User: The target is an Mth938-like domain-containing protein from Hyphomicrobiales.

Target sequence: MSHRGSILALPSGIRAITLDNITDIDAALIDLALAEPAGLDILIIGSGAQLTPISLTHKNKLKAAGVGCETMATGAAVRTYNLLTDEGRRAGALLIAVA

Starting nanobody, numbered sequentially along the chain: EVQLVESGGGLVQPGGSLRLSCAASGGTFNSITVGWFRQAPGKEREFVAAINGSDGSTAYADSVKGRFTISADNSKNTAYLQMNSLKPEDTAVYYCAKKGQGRPNDWGQGTLVTVSS

Here is the predicted structure of the unmutated complex.
Amino acid sequence: MSHRGSILALPSGIRAITLDNITDIDAALIDLALAEPAGLDILIIGSGAQLTPISLTHKNKLKAAGVGCETMATGAAVRTYNLLTDEGRRAGALLIAVA
Amino acid sequence: EVQLVESGGGLVQPGGSLRLSCAASGGTFNSITVGWFRQAPGKEREFVAAINGSDGSTAYADSVKGRFTISADNSKNTAYLQMNSLKPEDTAVYYCAKKGQGRPNDWGQGTLVTVSS
């Protein structure tokens, strides 16, 4: 069990998710981020302790919807997300918990 | 600033087809991303499809993939949503919006699609 749960943080709110591995992202999570009422400029992906790329299918879906996507280890993702939100960017984060 | 107006909604039987239009004024589609969204009575607005104006790539919500096709015609400054194999659960008011238009006052009136026998 992860010591901190995985989360999806969006401008509309933060929610806990049960995703333990970045390879288990389903289309429903991506669709939820894309439905964000105020829009979304970038989705930061924290893939866990180590950088693990998201699938090309998900990456292309985000790009086609005009949402930037950057993947990094979760610790870096948290720092990047906080920086972007402090700058007033419409940023989201999908953060896989680290053990 | 590009302004977008939806049209083409109507009443259609299950299994039928309908094409929605999203017409732009005050600019072109060449550099913007256009999305379709829908809201059924009593439900949250949800993502349907998007087309990236810079490279023509498309994205679809899982619930419509394979049935709906988004396209753009830059000579007419219009995006289209071709909806095939329509189901009663596709009944909703459909909205088009450019990236960043998500505040309540930014949405147009939409176009109503009713799928019913």

All structures and binding effects discussed here are predicted by computation rather than measured.

What does Arg103His do in the nanobody's CDR3?

Model: Predicted affinity stays about the same. Arg103 only grazes the target's Pro37, and histidine makes no lasting contact, so little seems to be at stake. The starting design remains the parent, the design each candidate is built on and compared with.

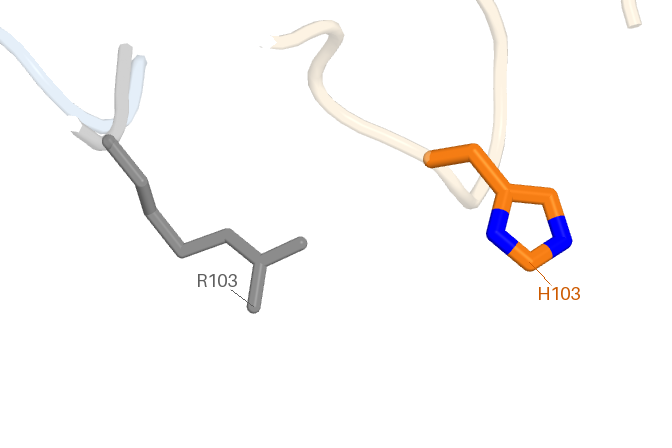
Arg103His, with the old binder overlaid on the new pose and no target residue near enough to draw; close-ups show old side chains in gray, new ones in orange and target residues in blue. In every panel, a dashed line is a polar contact in that particular model; the text follows the consensus of the predictions, so the two can differ.

User: What about Thr33Tyr/Asn52Trp?

Model: Computed binding goes down sharply. In the parent, Thr33 of CDR1 rests against the target's Ala65, while Asn52 of CDR2 hydrogen-bonds to the backbone of target Lys63 and lies against Ala64. Two aromatic rings may be too bulky this close to the helix, but the candidate has no reliable pose to confirm that.

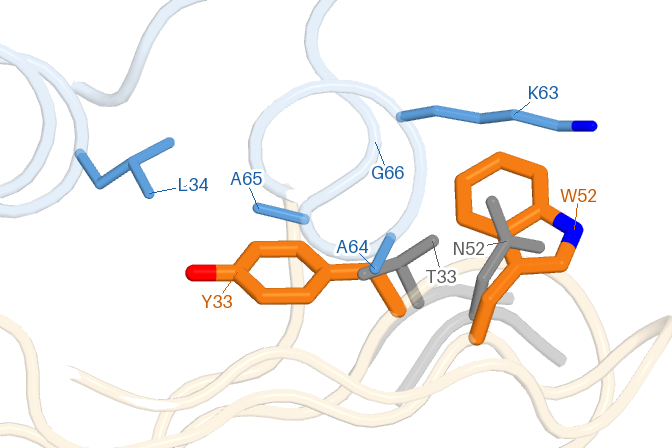
Thr33Tyr/Asn52Trp with target Leu34, Lys63, Ala64, Ala65 and Gly66.

User: And Thr33Ser alone?

Model: Predicted affinity falls. Serine keeps threonine's hydroxyl but lacks its methyl group, which plausibly supplies nonpolar contact with the target's Ala65. That is an inference, since the model cannot place this candidate with confidence.

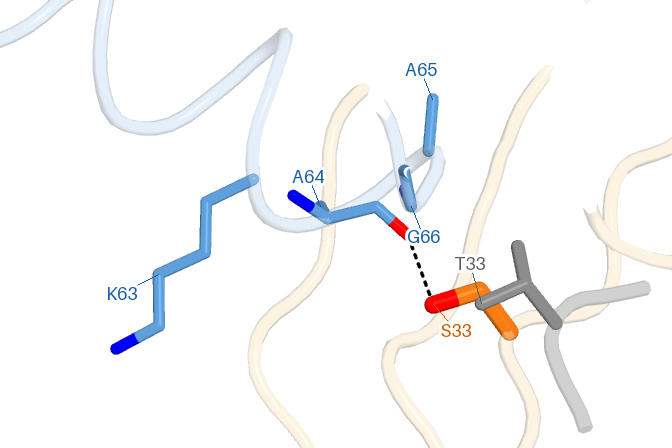
Thr33Ser with target residues Lys63 through Gly66.

User: How does Thr33Ile/Lys99Trp fare?

Model: There is a large fall in predicted affinity. The parent's Lys99, in CDR3, touches the target's Gly66 and donates a hydrogen bond to its backbone. Tryptophan replaces that flexible, charged arm with a rigid ring, while isoleucine makes position 33 more hydrophobic beside target Ala65. No dependable pose emerges, and the two effects cannot be separated.

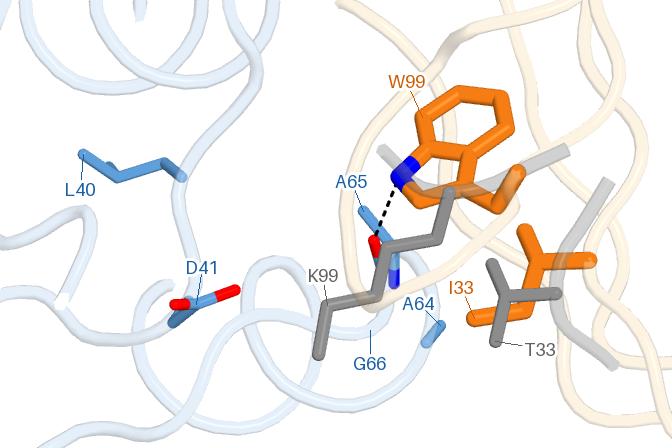
Thr33Ile/Lys99Trp with target Leu40, Asp41, Ala64, Ala65 and Gly66.

User: What happens with Asp55Ala/Thr58Phe in CDR2?

Model: Computed binding goes down a long way. Asp55 forms a salt bridge with the target's Lys63, which alanine cannot do, whereas Thr58 only brushes target Ala64. The missing charge is the likelier cause, although the pose is uncertain and phenylalanine could contribute.

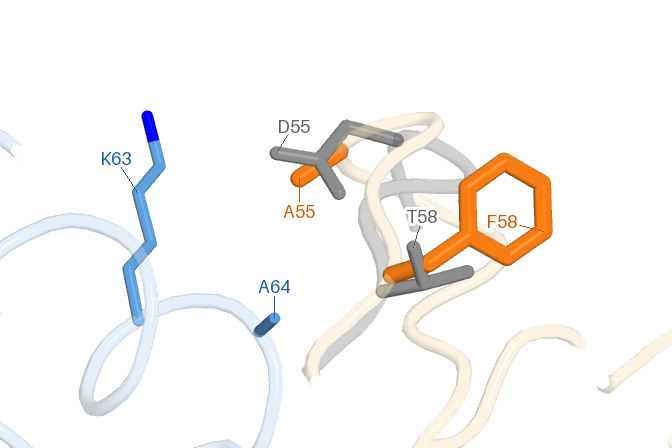
Asp55Ala/Thr58Phe with target Lys63 and Ala64.

User: What does Asp55Thr do by itself?

Model: Predicted affinity falls steeply, and the binding mode is unresolved. Threonine is polar but neutral, so it cannot replace the salt bridge to the target's Lys63. This mutation stands alone, which suggests that the negative charge at position 55 matters in its own right. The parent keeps Asp55.

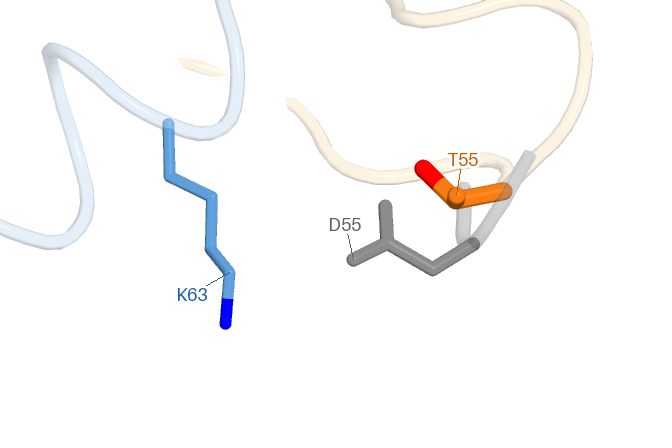
Asp55Thr with target Lys63.

User: And Ile51Leu/Lys99Ile?

Model: Computed binding goes down, with no trustworthy pose. Ile51 in CDR2 has only marginal contact with the target's Ala64, and leucine is chemically similar. Isoleucine at 99, however, has no side-chain donor for the backbone of target Gly66. That looks like the more costly change, though it is not isolated here.

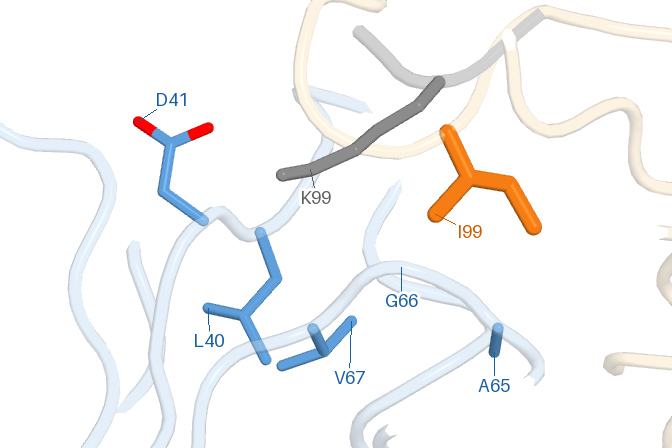
Lys99Ile with target Leu40, Asp41, Ala65, Gly66 and Val67.

User: What about Lys99Arg?

Model: Predicted affinity rises. Where lysine bonds to the backbone of the target's Gly66, arginine hydrogen-bonds to the backbone of target Leu34. It keeps the positive charge and adds reach and more donor groups, which probably suits the backbone carbonyls in this area. This candidate becomes the parent.

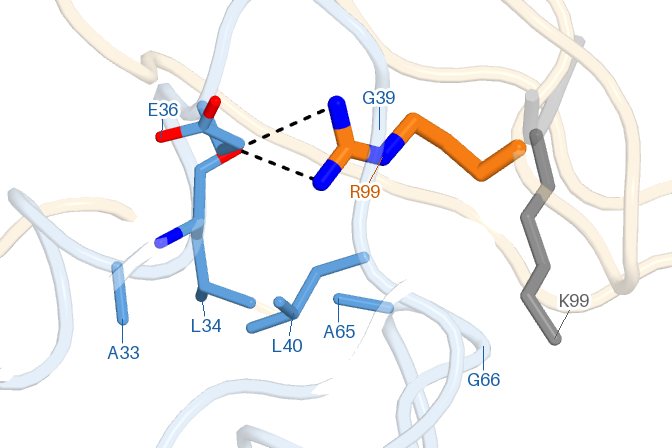
Lys99Arg with target residues including Leu34, Gly39, Leu40, Ala65 and Gly66.

User: How does Asp55Met/Gly102Ser compare with that parent?

Model: Its computed binding goes down markedly. Methionine cannot form Asp55's salt bridge with the target's Lys63. In CDR3, Gly102 hydrogen-bonds through its backbone to target Arg90, a bond serine could in principle keep. The pose is too uncertain to check, but losing the aspartate may be explanation enough.

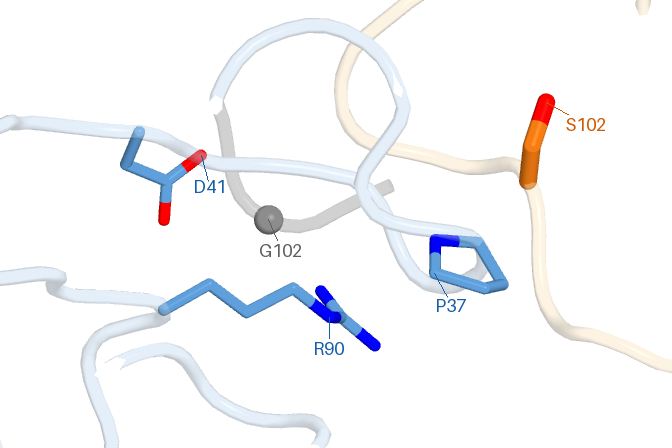
Gly102Ser, overlaid on the earlier design's pose, with target Pro37, Asp41 and Arg90.

User: What is the effect of Arg103Lys?

Model: Predicted affinity falls. Both side chains are positive, and both only skim the target's Ala38 and Arg90, so the contacts do not explain the result. The parent retains Arg103.

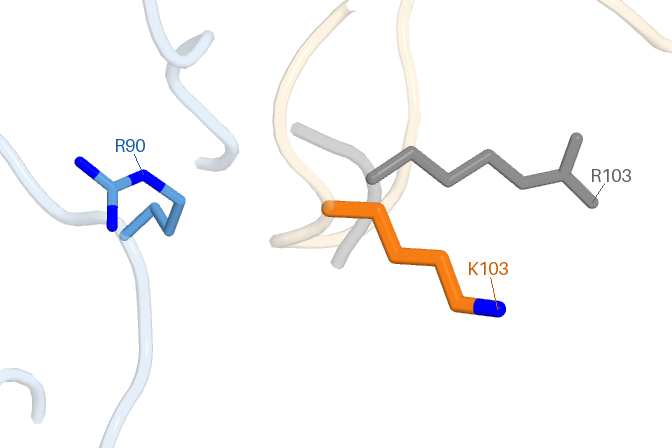
Arg103Lys with target Arg90.

User: And Ala50Gly/Pro104Ser?

Model: A large drop in computed binding follows. Ala50 in CDR2 sits against the target's Ala65, and glycine removes its methyl group. Pro104 hardly reaches target Ala38, but its ring may hold CDR3 in shape. Either lost packing or a looser backbone could be responsible, and there is no credible pose to distinguish them.

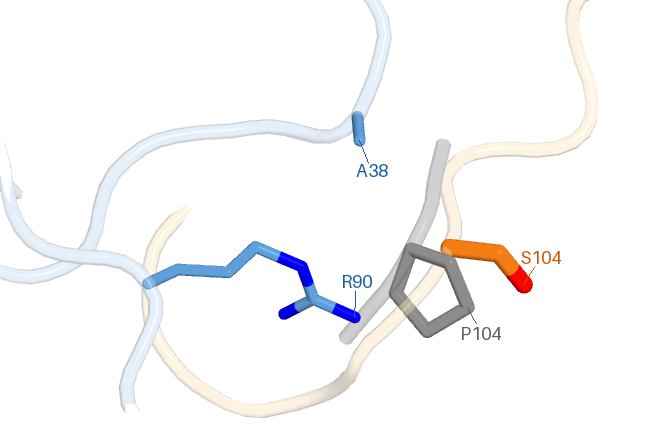
Pro104Ser with target Ala38 and Arg90.

User: What does Ala59Tyr/Arg99Met do?

Model: Predicted affinity falls substantially, and the model finds no convincing placement. Ala59 in CDR2 lies against the target's Lys61, where tyrosine may lack room. Methionine is long and flexible like arginine, but cannot donate the hydrogen bond to the backbone of target Leu34. Either mutation could account for the loss.

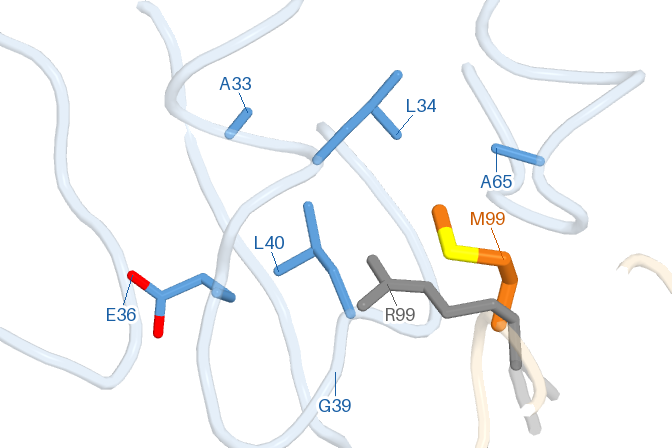
Arg99Met with target residues including Leu34, Glu36, Gly39, Leu40 and Ala65.

User: How about Thr33Ile/Arg103Lys/Asn105Tyr?

Model: Computed binding goes up, and all three mutations pass into the new parent. Ile33 covers the target's Ala65 and Gly66, as threonine does in the preceding parent. Lys103 goes from a glancing contact to a backbone hydrogen bond with target Arg90. Asn105 in CDR3 only grazes target Pro37 and Ala38, whereas Tyr105 forms a backbone-to-backbone hydrogen bond with Ala38 and packs against Gly39.

Elsewhere, the binder's Ser57 gains contact with target Ala64, and Arg99 now touches target Gly39 and bonds to the backbone of Leu40. CDR3 appears to sit more closely against this target loop, but no single mutation can be credited. Arg103Lys lowers predicted affinity alone, so its effect may depend on its neighbors or be outweighed by them.

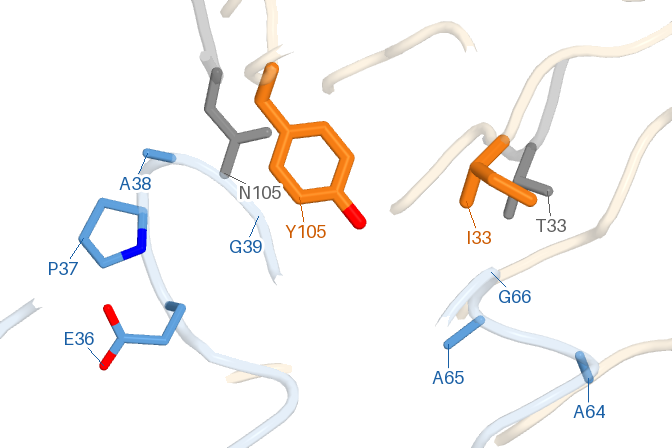
Thr33Ile and Asn105Tyr with target Glu36 through Gly39 and Ala64 through Gly66.

User: What happens with Ile51Arg/Asn52Asp?

Model: Predicted affinity rises, making this the parent. Like isoleucine, Arg51 scarcely meets the target's Ala64. Asp52 keeps asparagine's packing against Ala64, but trades the hydrogen bond to the backbone of target Lys63 for a salt bridge with that lysine and a backbone-to-backbone bond with Ala64.

The binder's Ser57 gives up Ala64 and hydrogen-bonds to Lys63, while Arg99 loses its contact with target Gly39. Surrounding the lysine with two carboxylates and a hydroxyl plausibly explains the gain, although Arg51 may contribute.

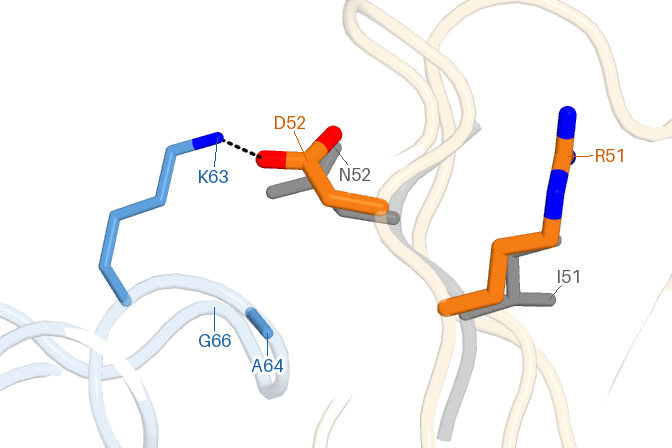
Ile51Arg/Asn52Asp with target Lys63, Ala64 and Gly66.

User: And Asp55Thr/Gly102Arg on that parent?

Model: Computed binding goes down heavily. Thr55 loses the salt bridge to the target's Lys63 and makes no stable contact, and the bonds from the binder's Asp52 and Ser57 to that lysine disappear too. Position 102 exchanges its backbone hydrogen bond to target Arg90 for a positive charge near target Arg89, which is likely repulsive. The binder's Arg99 also loses a bond to the backbone of target Gly66. Both mutations may hurt, and Asp52 does not appear to make Asp55 dispensable.

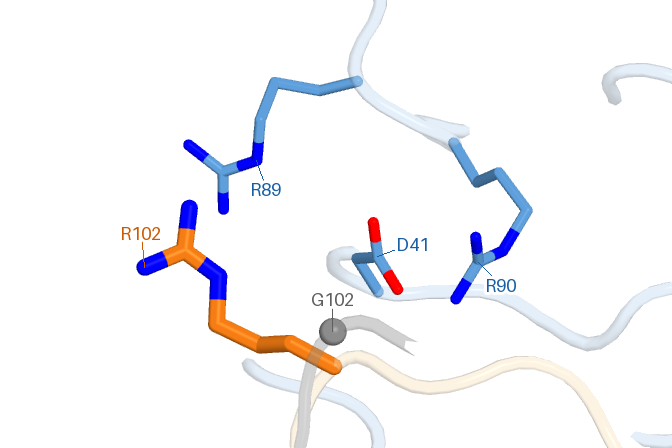
Gly102Arg with target Asp41, Arg89 and Arg90.

User: What about Ile32Tyr/Gly102Asn?

Model: Predicted affinity rises, and both mutations are kept. Position 32 in CDR1 has no persistent target contact as either isoleucine or tyrosine, and Asn102 makes the same backbone hydrogen bond to the target's Arg90 as glycine. These contacts leave the gain unexplained, though they show that a neutral side chain can fit at 102.

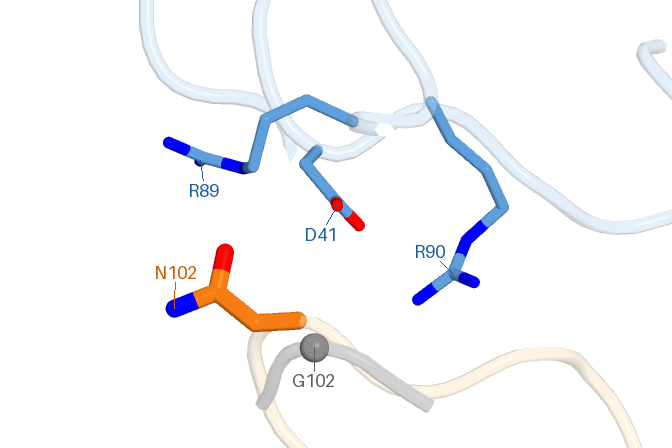
Gly102Asn with target Asp41, Arg89 and Arg90.

User: Which design is best overall?

Model: That last candidate, which carries Ile32Tyr/Thr33Ile/Ile51Arg/Asn52Asp/Lys99Arg/Gly102Asn/Arg103Lys/Asn105Tyr. Its predicted affinity is far above that of the starting nanobody, and its interface is modelled with confidence.

Final sequence: EVQLVESGGGLVQPGGSLRLSCAASGGTFNSYIVGWFRQAPGKEREFVAARDGSDGSTAYADSVKGRFTISADNSKNTAYLQMNSLKPEDTAVYYCAKRGQNKPYDWGQGTLVTVSS

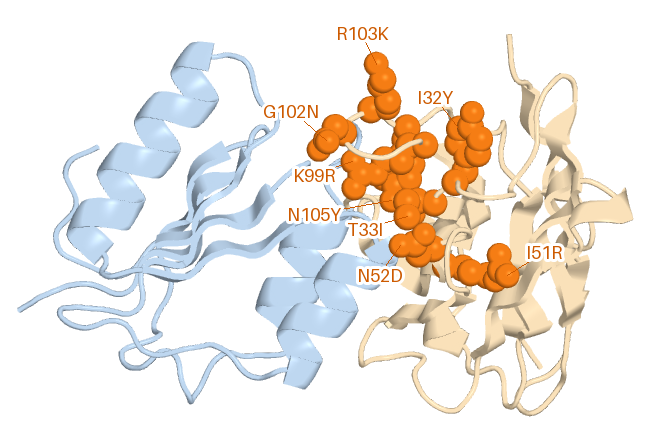
The whole final complex, with the target in pale blue, the binder in pale orange and side chains that differ from the start as orange spheres.

User: What does this target want from a binder?

Model: The predictions favor negative charge around the target's Lys63, supplied by the binder's Asp52 and Asp55 and supported by a hydrogen bond from Ser57. Beside it, target Ala65 suits modest nonpolar side chains, here Ile33 and Ala50, while the binder's Ala59 and the backbone of Tyr60 meet target Lys61. The framework contributes too: Phe37 and Phe47 cover the helical patch around target Ala35, and Asp62 contacts target Ala27 and Asp31. Those framework residues are never varied, so their preferences are untested.

In CDR3, the predictions favor a long, positive hydrogen-bond donor at 99. In the final model, Arg99 bonds to the backbones of target Leu40, Ala65 and Gly66 and forms a salt bridge with Asp41, despite lying near the like charge of Arg90. The binder's Asn102 and Pro104 engage that target arginine, while Tyr105 and framework Trp107 lie along the target loop from Pro37 to Gly39.

The clearest things to avoid, by these predictions, are removing the charge at binder position 55 and shrinking 33 to serine. On weaker evidence from combined mutations, they also disfavor hydrophobic residues at 99, aromatic bulk at 33, 52 or 59, stripping away Ala50's methyl or Pro104's ring, and a positive charge at 102 beside the target's Arg89.